Designing a nanobody against a VOC domain-containing protein

The target was a VOC domain-containing protein from Micrococcales, possibly a single domain of it: MIFVNLPVADLQRSRDFFTAVGYEIDERMSNEVAVGVRLGDNLYAMLLVPEFFARFHDHETARPGTSETLVCLSAEDRQQVDEIVDRAAAAGATDVRTGDDQEYMYGRSYTDPDGHVWEIMWMDVAAATQAGALGE

The starting nanobody, numbered sequentially rather than by an antibody scheme, was: EVQLVESGGGLVQAGGSLRLSCAASGFTVSINDMYWYRQAPGKEREWVAAIDWLPFAYYADSVKGRFTISRDNSKNTVYLQMNSLKPEDTAVYYCNVIIYKNRSDYTDYWGQGTQVTVSS

Predicted starting complex, target first:
Amino acid sequence: MIFVNLPVADLQRSRDFFTAVGYEIDERMSNEVAVGVRLGDNLYAMLLVPEFFARFHDHETARPGTSETLVCLSAEDRQQVDEIVDRAAAAGATDVRTGDDQEYMYGRSYTDPDGHVWEIMWMDVAAATQAGALGE
Amino acid sequence: EVQLVESGGGLVQAGGSLRLSCAASGFTVSINDMYWYRQAPGKEREWVAAIDWLPFAYYADSVKGRFTISRDNSKNTVYLQMNSLKPEDTAVYYCNVIIYKNRSDYTDYWGQGTQVTVSS
């Protein structure tokens, strides 16, 4: 199980964006300072207003235009990679890019409205190993 | 002003049940971690249960399966449902919250406590 805590400027904007991408909002984990986004089984992004995010650390809270972490989520096939990223683009994501584009691996990325970078990747590990991509 | 007021304690026979309440004011229960502690005569205060802001519930080994922590956000109140009570559960039960400005800057608040007495 993982919870990725990320600072966001506007909870409703974040709700609208991630719902449009196709994720479910977990209302049991959402309130006036936080929105829980279900990324998959036992996988959550917790989107926190900056003042609440600051309760958990003694550093400066990152602002848009800086990146510390890239969050990469798996997809079942190449089509699902495109479906997710195309929905993100339609919902206002920026910096949409294609990274790896191989028969055994396909990845794309986008930047959400708060400047967080998301990658969506499919990989056929057996095929990649046979092609020597993990060793060649 | 932050205040925590416990209620629902009393005398109960072993095997019985009680429900404790902690009415909170001056802060919002749903965005803070809430704790129950207890203190038996001559013993140190010990942690019993917690409910976090996510909201997951956690229990000391001695009460797992018998006690349930919950909250009602509309009443700004936390509960401790205590079932299958044992004489060893006899203690003053305290509600507790830690209010953070940041990780290292916080204030610890306690209620007055409510007595639970479990007789054989």

All structures and effects on binding were computed from a model's assessment of the interface, and none was measured.

1. The first trial combined Y100R and S104A in the nanobody's CDR3, and predicted affinity fell. Tyr100 had rested against target Arg55, whereas Arg100 made a backbone hydrogen bond to it. Ala104 kept a backbone hydrogen bond to target Asp58 but lacked the hydroxyl for serine's side-chain bond. Either loss may have outweighed the new contacts of binder Leu54 with target Phe3 and binder Phe56 with target Met1. The starting design remained the parent, the best design so far.

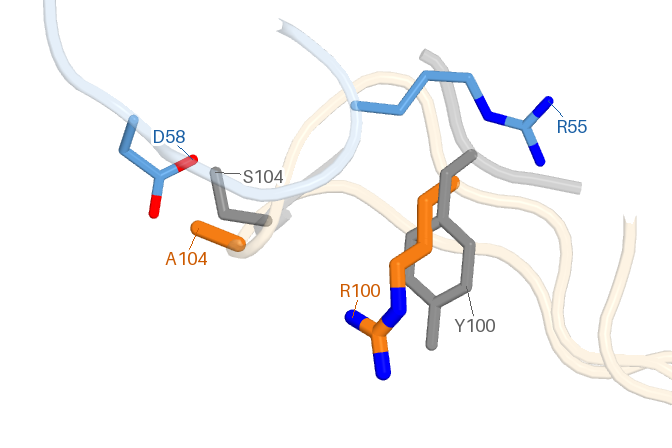
Y100R and S104A are shown with target Arg55 and Asp58, with old side chains gray, new ones orange and target residues blue. Each close-up shows one of several predicted models, with close polar atoms joined by dashes; the discussion ignores those that don't recur across predictions.

2. The CDR1 swap T28H was predicted to be harmless, though no real help. Threonine had only grazed target Glu32, and histidine did the same. The position seemed too peripheral for the larger side chain to matter, and the parent was kept.

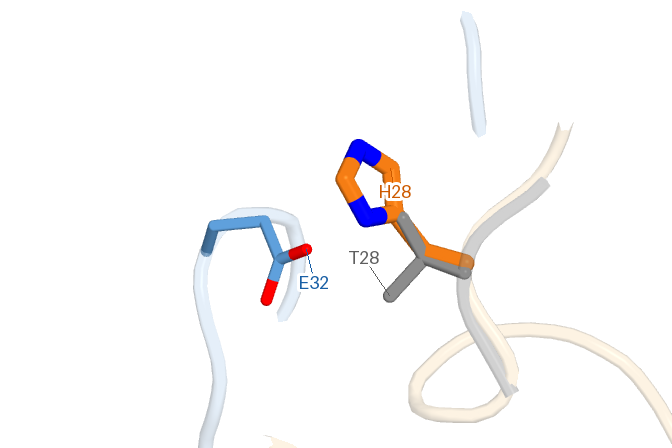
T28H is shown beside target Glu32.

3. Pairing L54Y in CDR2 with R103S in CDR3 left predicted affinity about level. Tyr54 retained leucine's contact with target Met46, reached target Phe3 and hydrogen-bonded to target Asn5. Ser103 preserved the backbone hydrogen bonds to target Arg55 and Asp58 and the contact with His57, but no longer lay against target Phe56 as the long arginine had. A gain might have cancelled a loss, or neither swap might have mattered. The pair was not adopted.

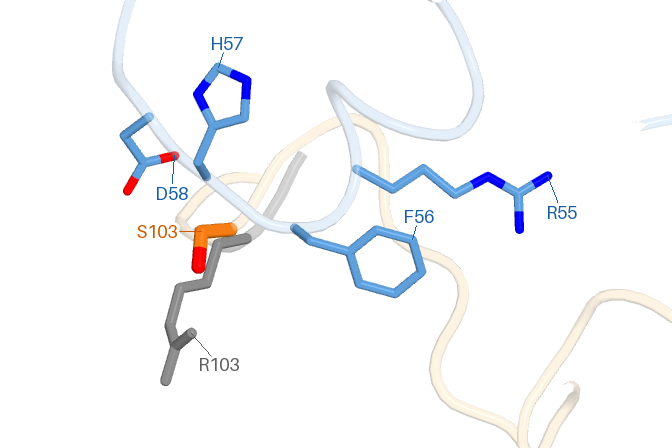
R103S is shown with target Arg55, Phe56, His57 and Asp58.

4. Together, S30V in CDR1 and N102T in CDR3 were predicted to impair binding severely. Ser30 had brushed target Asn31 and Glu32, while Asn102 had sat loosely beside target Ala54, Arg55, His57 and Asp58. The variant could not be placed reliably on the target and was dropped. Such light contacts did not explain so large a decline, and neither swap could be blamed individually.

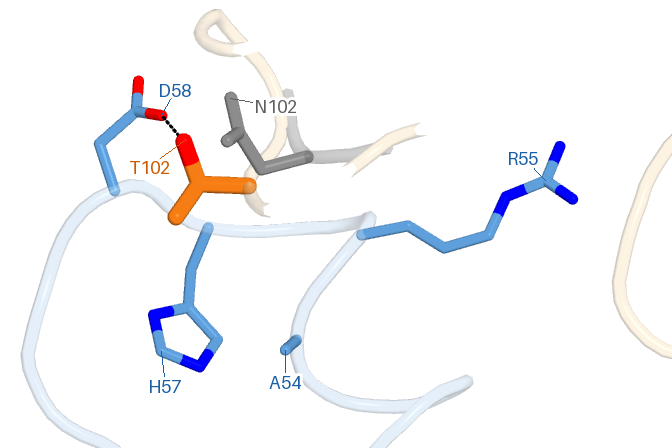
N102T is shown near target Ala54, Arg55, His57 and Asp58.

5. With P55G in CDR2, the nanobody was predicted to bind far more weakly. Pro55 had made only glancing contact with target Arg28, yet the glycine variant had no dependable binding orientation. Proline restricts the backbone and glycine frees it, so the swap may have loosened the loop that presented binder Trp53, Leu54 and Phe56 to hydrophobic target residues. Proline stayed.

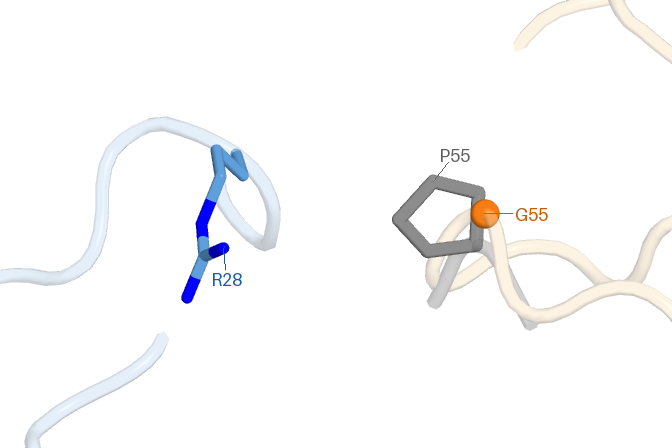
P55G is shown near target Arg28, with the variant laid onto the parent's pose.

6. The single CDR1 swap I31M was predicted to be highly damaging. Ile31 had nestled against target Val33 and made a backbone hydrogen bond to target Arg55; with methionine, no convincing complex emerged. Both residues are hydrophobic and similar in volume, which suggested that shape mattered here: isoleucine branches close to the backbone, while methionine is long and flexible. The swap was rejected.

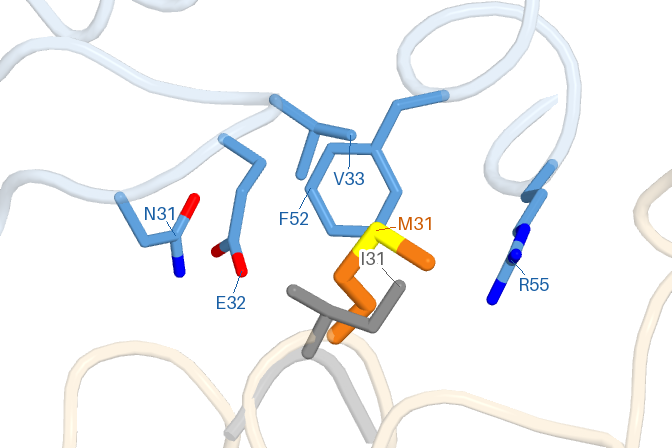
I31M is shown among target Asn31, Glu32, Val33, Phe52 and Arg55.

7. When I31L in CDR1 was combined with S104R in CDR3, predicted affinity fell steeply. The variant's placement was too uncertain for its contacts to be read. Leucine, which branches farther out than isoleucine, may have fitted poorly against target Val33. Equally, arginine may have been too bulky where the small Ser104 had hydrogen-bonded to target Asp58, despite its complementary charge. The trial could not separate these possibilities, and the parent stood.

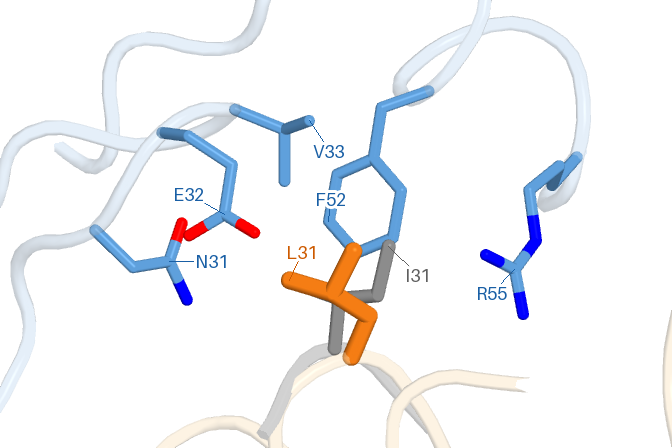
I31L is shown among target Asn31, Glu32, Val33, Phe52 and Arg55.

8. L54Y, now made alone, was predicted to improve binding. Leucine had leaned on target Met46, while tyrosine lay against both Met46 and Phe3 and hydrogen-bonded to Asn5, all in the target's strands. An aromatic ring tipped with a hydroxyl appeared well suited to a hydrophobic patch with a polar neighbor. The result also implied that R103S had cancelled this benefit in trial 3, perhaps by giving up the contact with target Phe56. The Tyr54 variant became the parent.

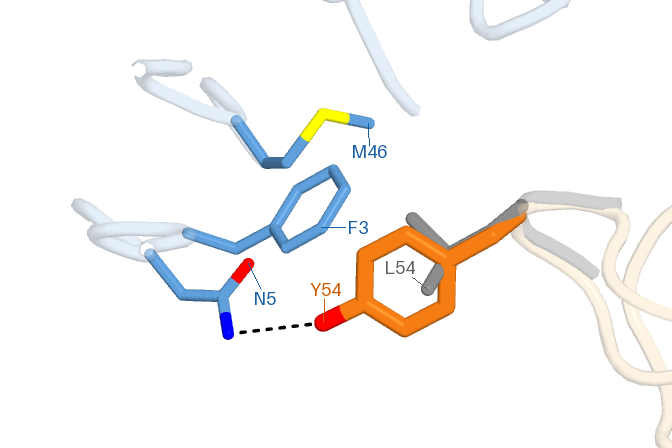
L54Y is shown with target Phe3, Asn5 and Met46.

9. Adding I31A in CDR1 and P55Y in CDR2 to the new parent was predicted to be harmful. Ala31 kept the backbone hydrogen bond to target Arg55 but touched target Phe52 instead of Val33. Tyr55 went well beyond proline's faint contact, hydrogen-bonding to target Arg28 and lying against both it and Met29. Binder Ser30 also gained a backbone hydrogen bond to target Asn31, and binder Phe56 met target Met1. Losing the Val33 contact or proline's rigidity may have cost more than these additions returned. Neither swap was kept.

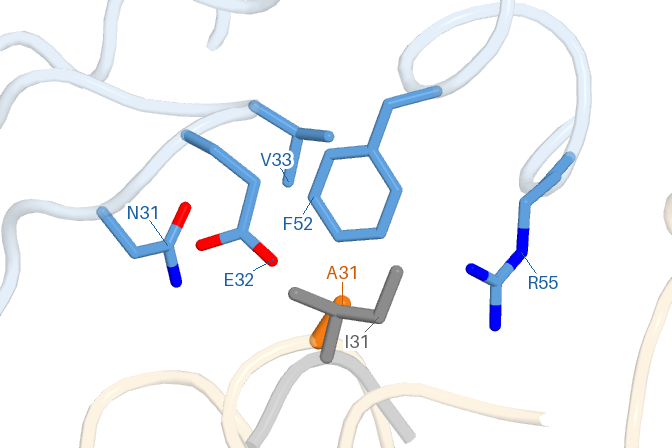
I31A is shown among target Asn31, Glu32, Val33, Phe52 and Arg55.

10. D105N in CDR3 was predicted to be tolerated, with essentially no change in binding. Neither aspartate nor asparagine made a lasting contact with the target, which probably explained why removing the negative charge mattered so little. The parent retained Asp105.

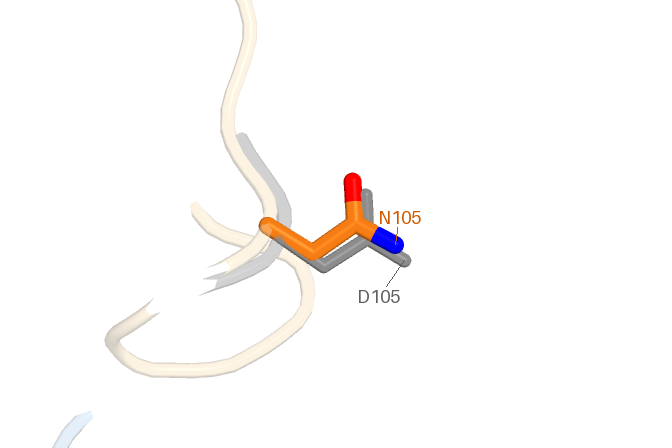
D105N is shown with no target residue close enough to be drawn.

11. The variant carrying S30Y in CDR1 and N102R in CDR3 was predicted to bind more tightly. Both old side chains had merely skimmed the target. Tyr30 now lay against target Asn31 and Glu32 and hydrogen-bonded to the latter. Arg102 settled against target Asp58, formed a salt bridge with it and hydrogen-bonded to the backbone of Asp58 and His59. Binder Phe56 lost its contact with target Met29. Longer side chains able to donate hydrogen bonds seemed to suit these acidic loop sites, although the share of each swap was unknown. Both were carried forward in a new parent.

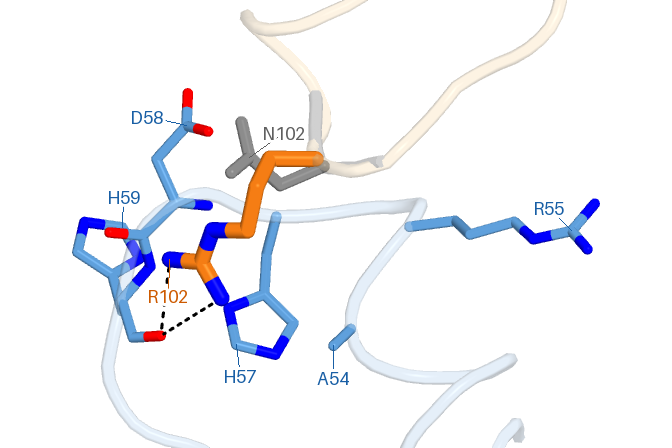
N102R is shown with target Ala54, Arg55, His57, Asp58 and His59.

12. Shortening a CDR1 side chain with I31V was predicted to be harmless. Valine reproduced isoleucine's contact with target Val33 and its backbone hydrogen bond to target Arg55. These two residues share a branch at the beta carbon that methionine, leucine and alanine lack, so a preference for that shape fitted every trial here, although leucine and alanine had been tested only alongside other swaps. With no clear gain, Ile31 stayed.

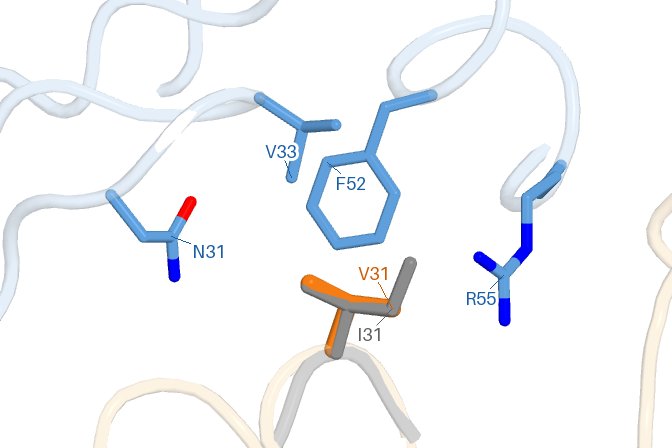
I31V is shown with target Asn31, Val33, Phe52 and Arg55.

13. After K101R in CDR3, predicted affinity hardly moved. Arginine, like lysine, remained at the fringe of target Ala54 and Arg55. The neighboring binder Tyr100 traded its packing against target Arg55 for a backbone hydrogen bond. Either positive side chain appeared acceptable at position 101, and the parent was unchanged.

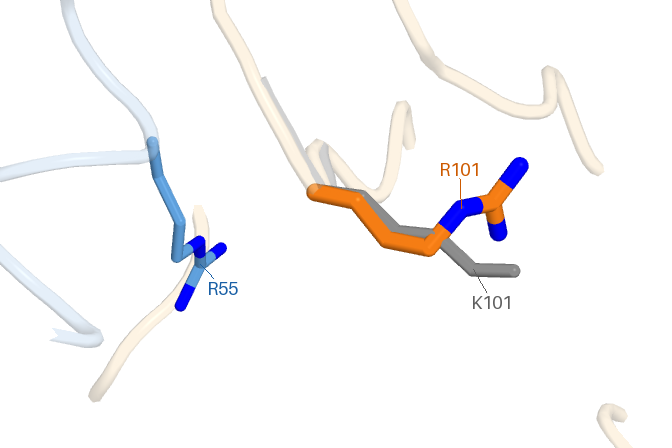
K101R is shown beside target Arg55.

14. The CDR2 reversion Y54L was predicted to impair binding. In this background leucine touched both target Phe3 and Met46, just as tyrosine had, but it could not hydrogen-bond to target Asn5. That pointed to the polar bond as part of tyrosine's advantage, though the ring's shape might also have contributed. Tyr54 was retained.

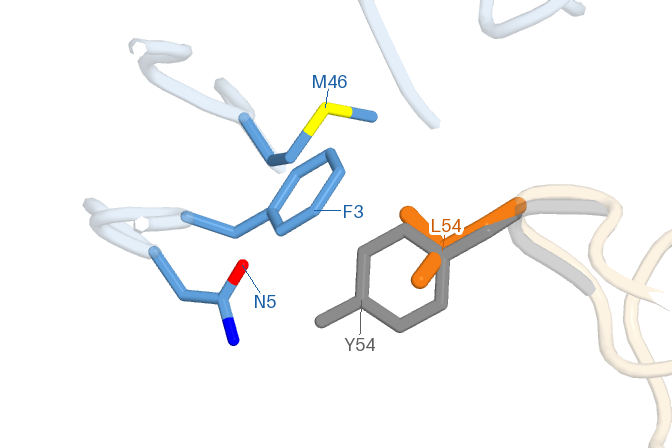
Y54L is shown with target Phe3, Asn5 and Met46.

15. With Y54W at the same position, predicted affinity fell sharply and the nanobody shifted on the target. Trp54 gave up tyrosine's contacts with target Phe3, Met46 and Asn5, making a backbone hydrogen bond to target Asn31 instead. Binder Tyr30 lost its packing with target Asn31 and its hydrogen bond to Glu32, and binder Asn32 lost its bond to target Arg55. New contacts of Tyr30 with target Val33, and of binder Ile31 with target Glu51 and Phe52, did not compensate. The larger ring probably could not fit tyrosine's site, and the swap was discarded.

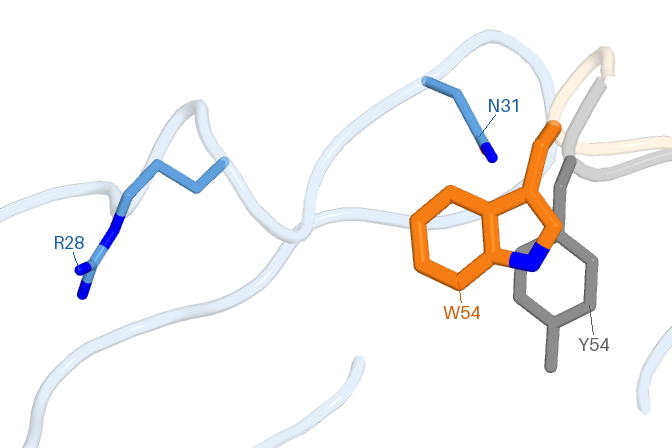
Y54W is shown with target Arg28 and Asn31, with the parent laid onto the new pose.

16. Y54F in CDR2 and S104N in CDR3 were together predicted to be very damaging. No trustworthy arrangement of the complex was obtained. Phenylalanine lacked the hydroxyl that had bonded to target Asn5, while asparagine put a larger amide where serine had bonded to target Asp58. Either change, or both, could have been responsible, and the parent was kept.

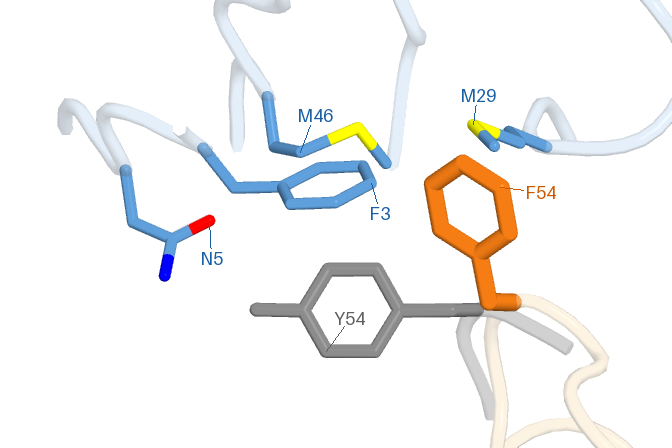
Y54F is shown with target Phe3, Asn5, Met29 and Met46, with the variant laid onto the parent's pose.

The best design was the parent established in trial 11, carrying S30Y, L54Y and N102R. It was predicted to bind far more tightly than the starting nanobody, with moderate confidence in the modelled interface.

Its sequence was: EVQLVESGGGLVQAGGSLRLSCAASGFTVYINDMYWYRQAPGKEREWVAAIDWYPFAYYADSVKGRFTISRDNSKNTVYLQMNSLKPEDTAVYYCNVIIYKRRSDYTDYWGQGTQVTVSS

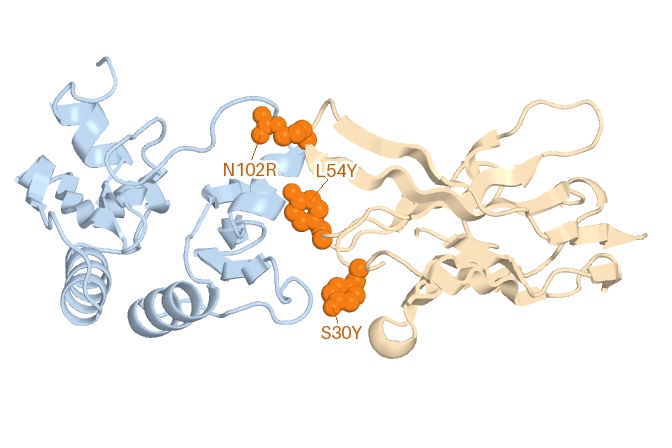
The whole final complex is shown with the target pale blue, the binder pale orange and side chains that differ from the start as orange spheres.

For this target, the predictions favored an aromatic CDR2 against the hydrophobic surface. Binder Trp53 covered target Met46, Leu48, Phe52 and Phe56, and binder Phe56 met target Phe3, although neither binder position was varied. At binder position 54, tyrosine outperformed leucine and tryptophan, apparently because it fitted against target Phe3 and Met46 while also bonding to Asn5.

In CDR1, the predictions favored a beta-branched isoleucine or valine at position 31 against target Val33, next to an untested Asn32 that bonded to target Arg55. Binder Tyr30 and CDR3 Arg102 were favored as a pair, offering hydrogen bonds and a positive charge to the loops bearing target Glu32 and Asp58. The rest of the CDR3 interface placed Tyr100 against target Arg55, the long Arg103 along target Arg55 to Asp58, and the small hydroxyl-bearing Ser104 at Asp58.

The predictions argued against methionine at binder position 31, leucine or tryptophan at 54, glycine at 55 and, less directly, serine at 103. Every variant that replaced Ser104 also fared worse, though always with a second swap, and the pairing of Val30 with Thr102 was strongly disfavored. The swaps tried at the peripheral positions 28, 101 and 105 were predicted to make little difference.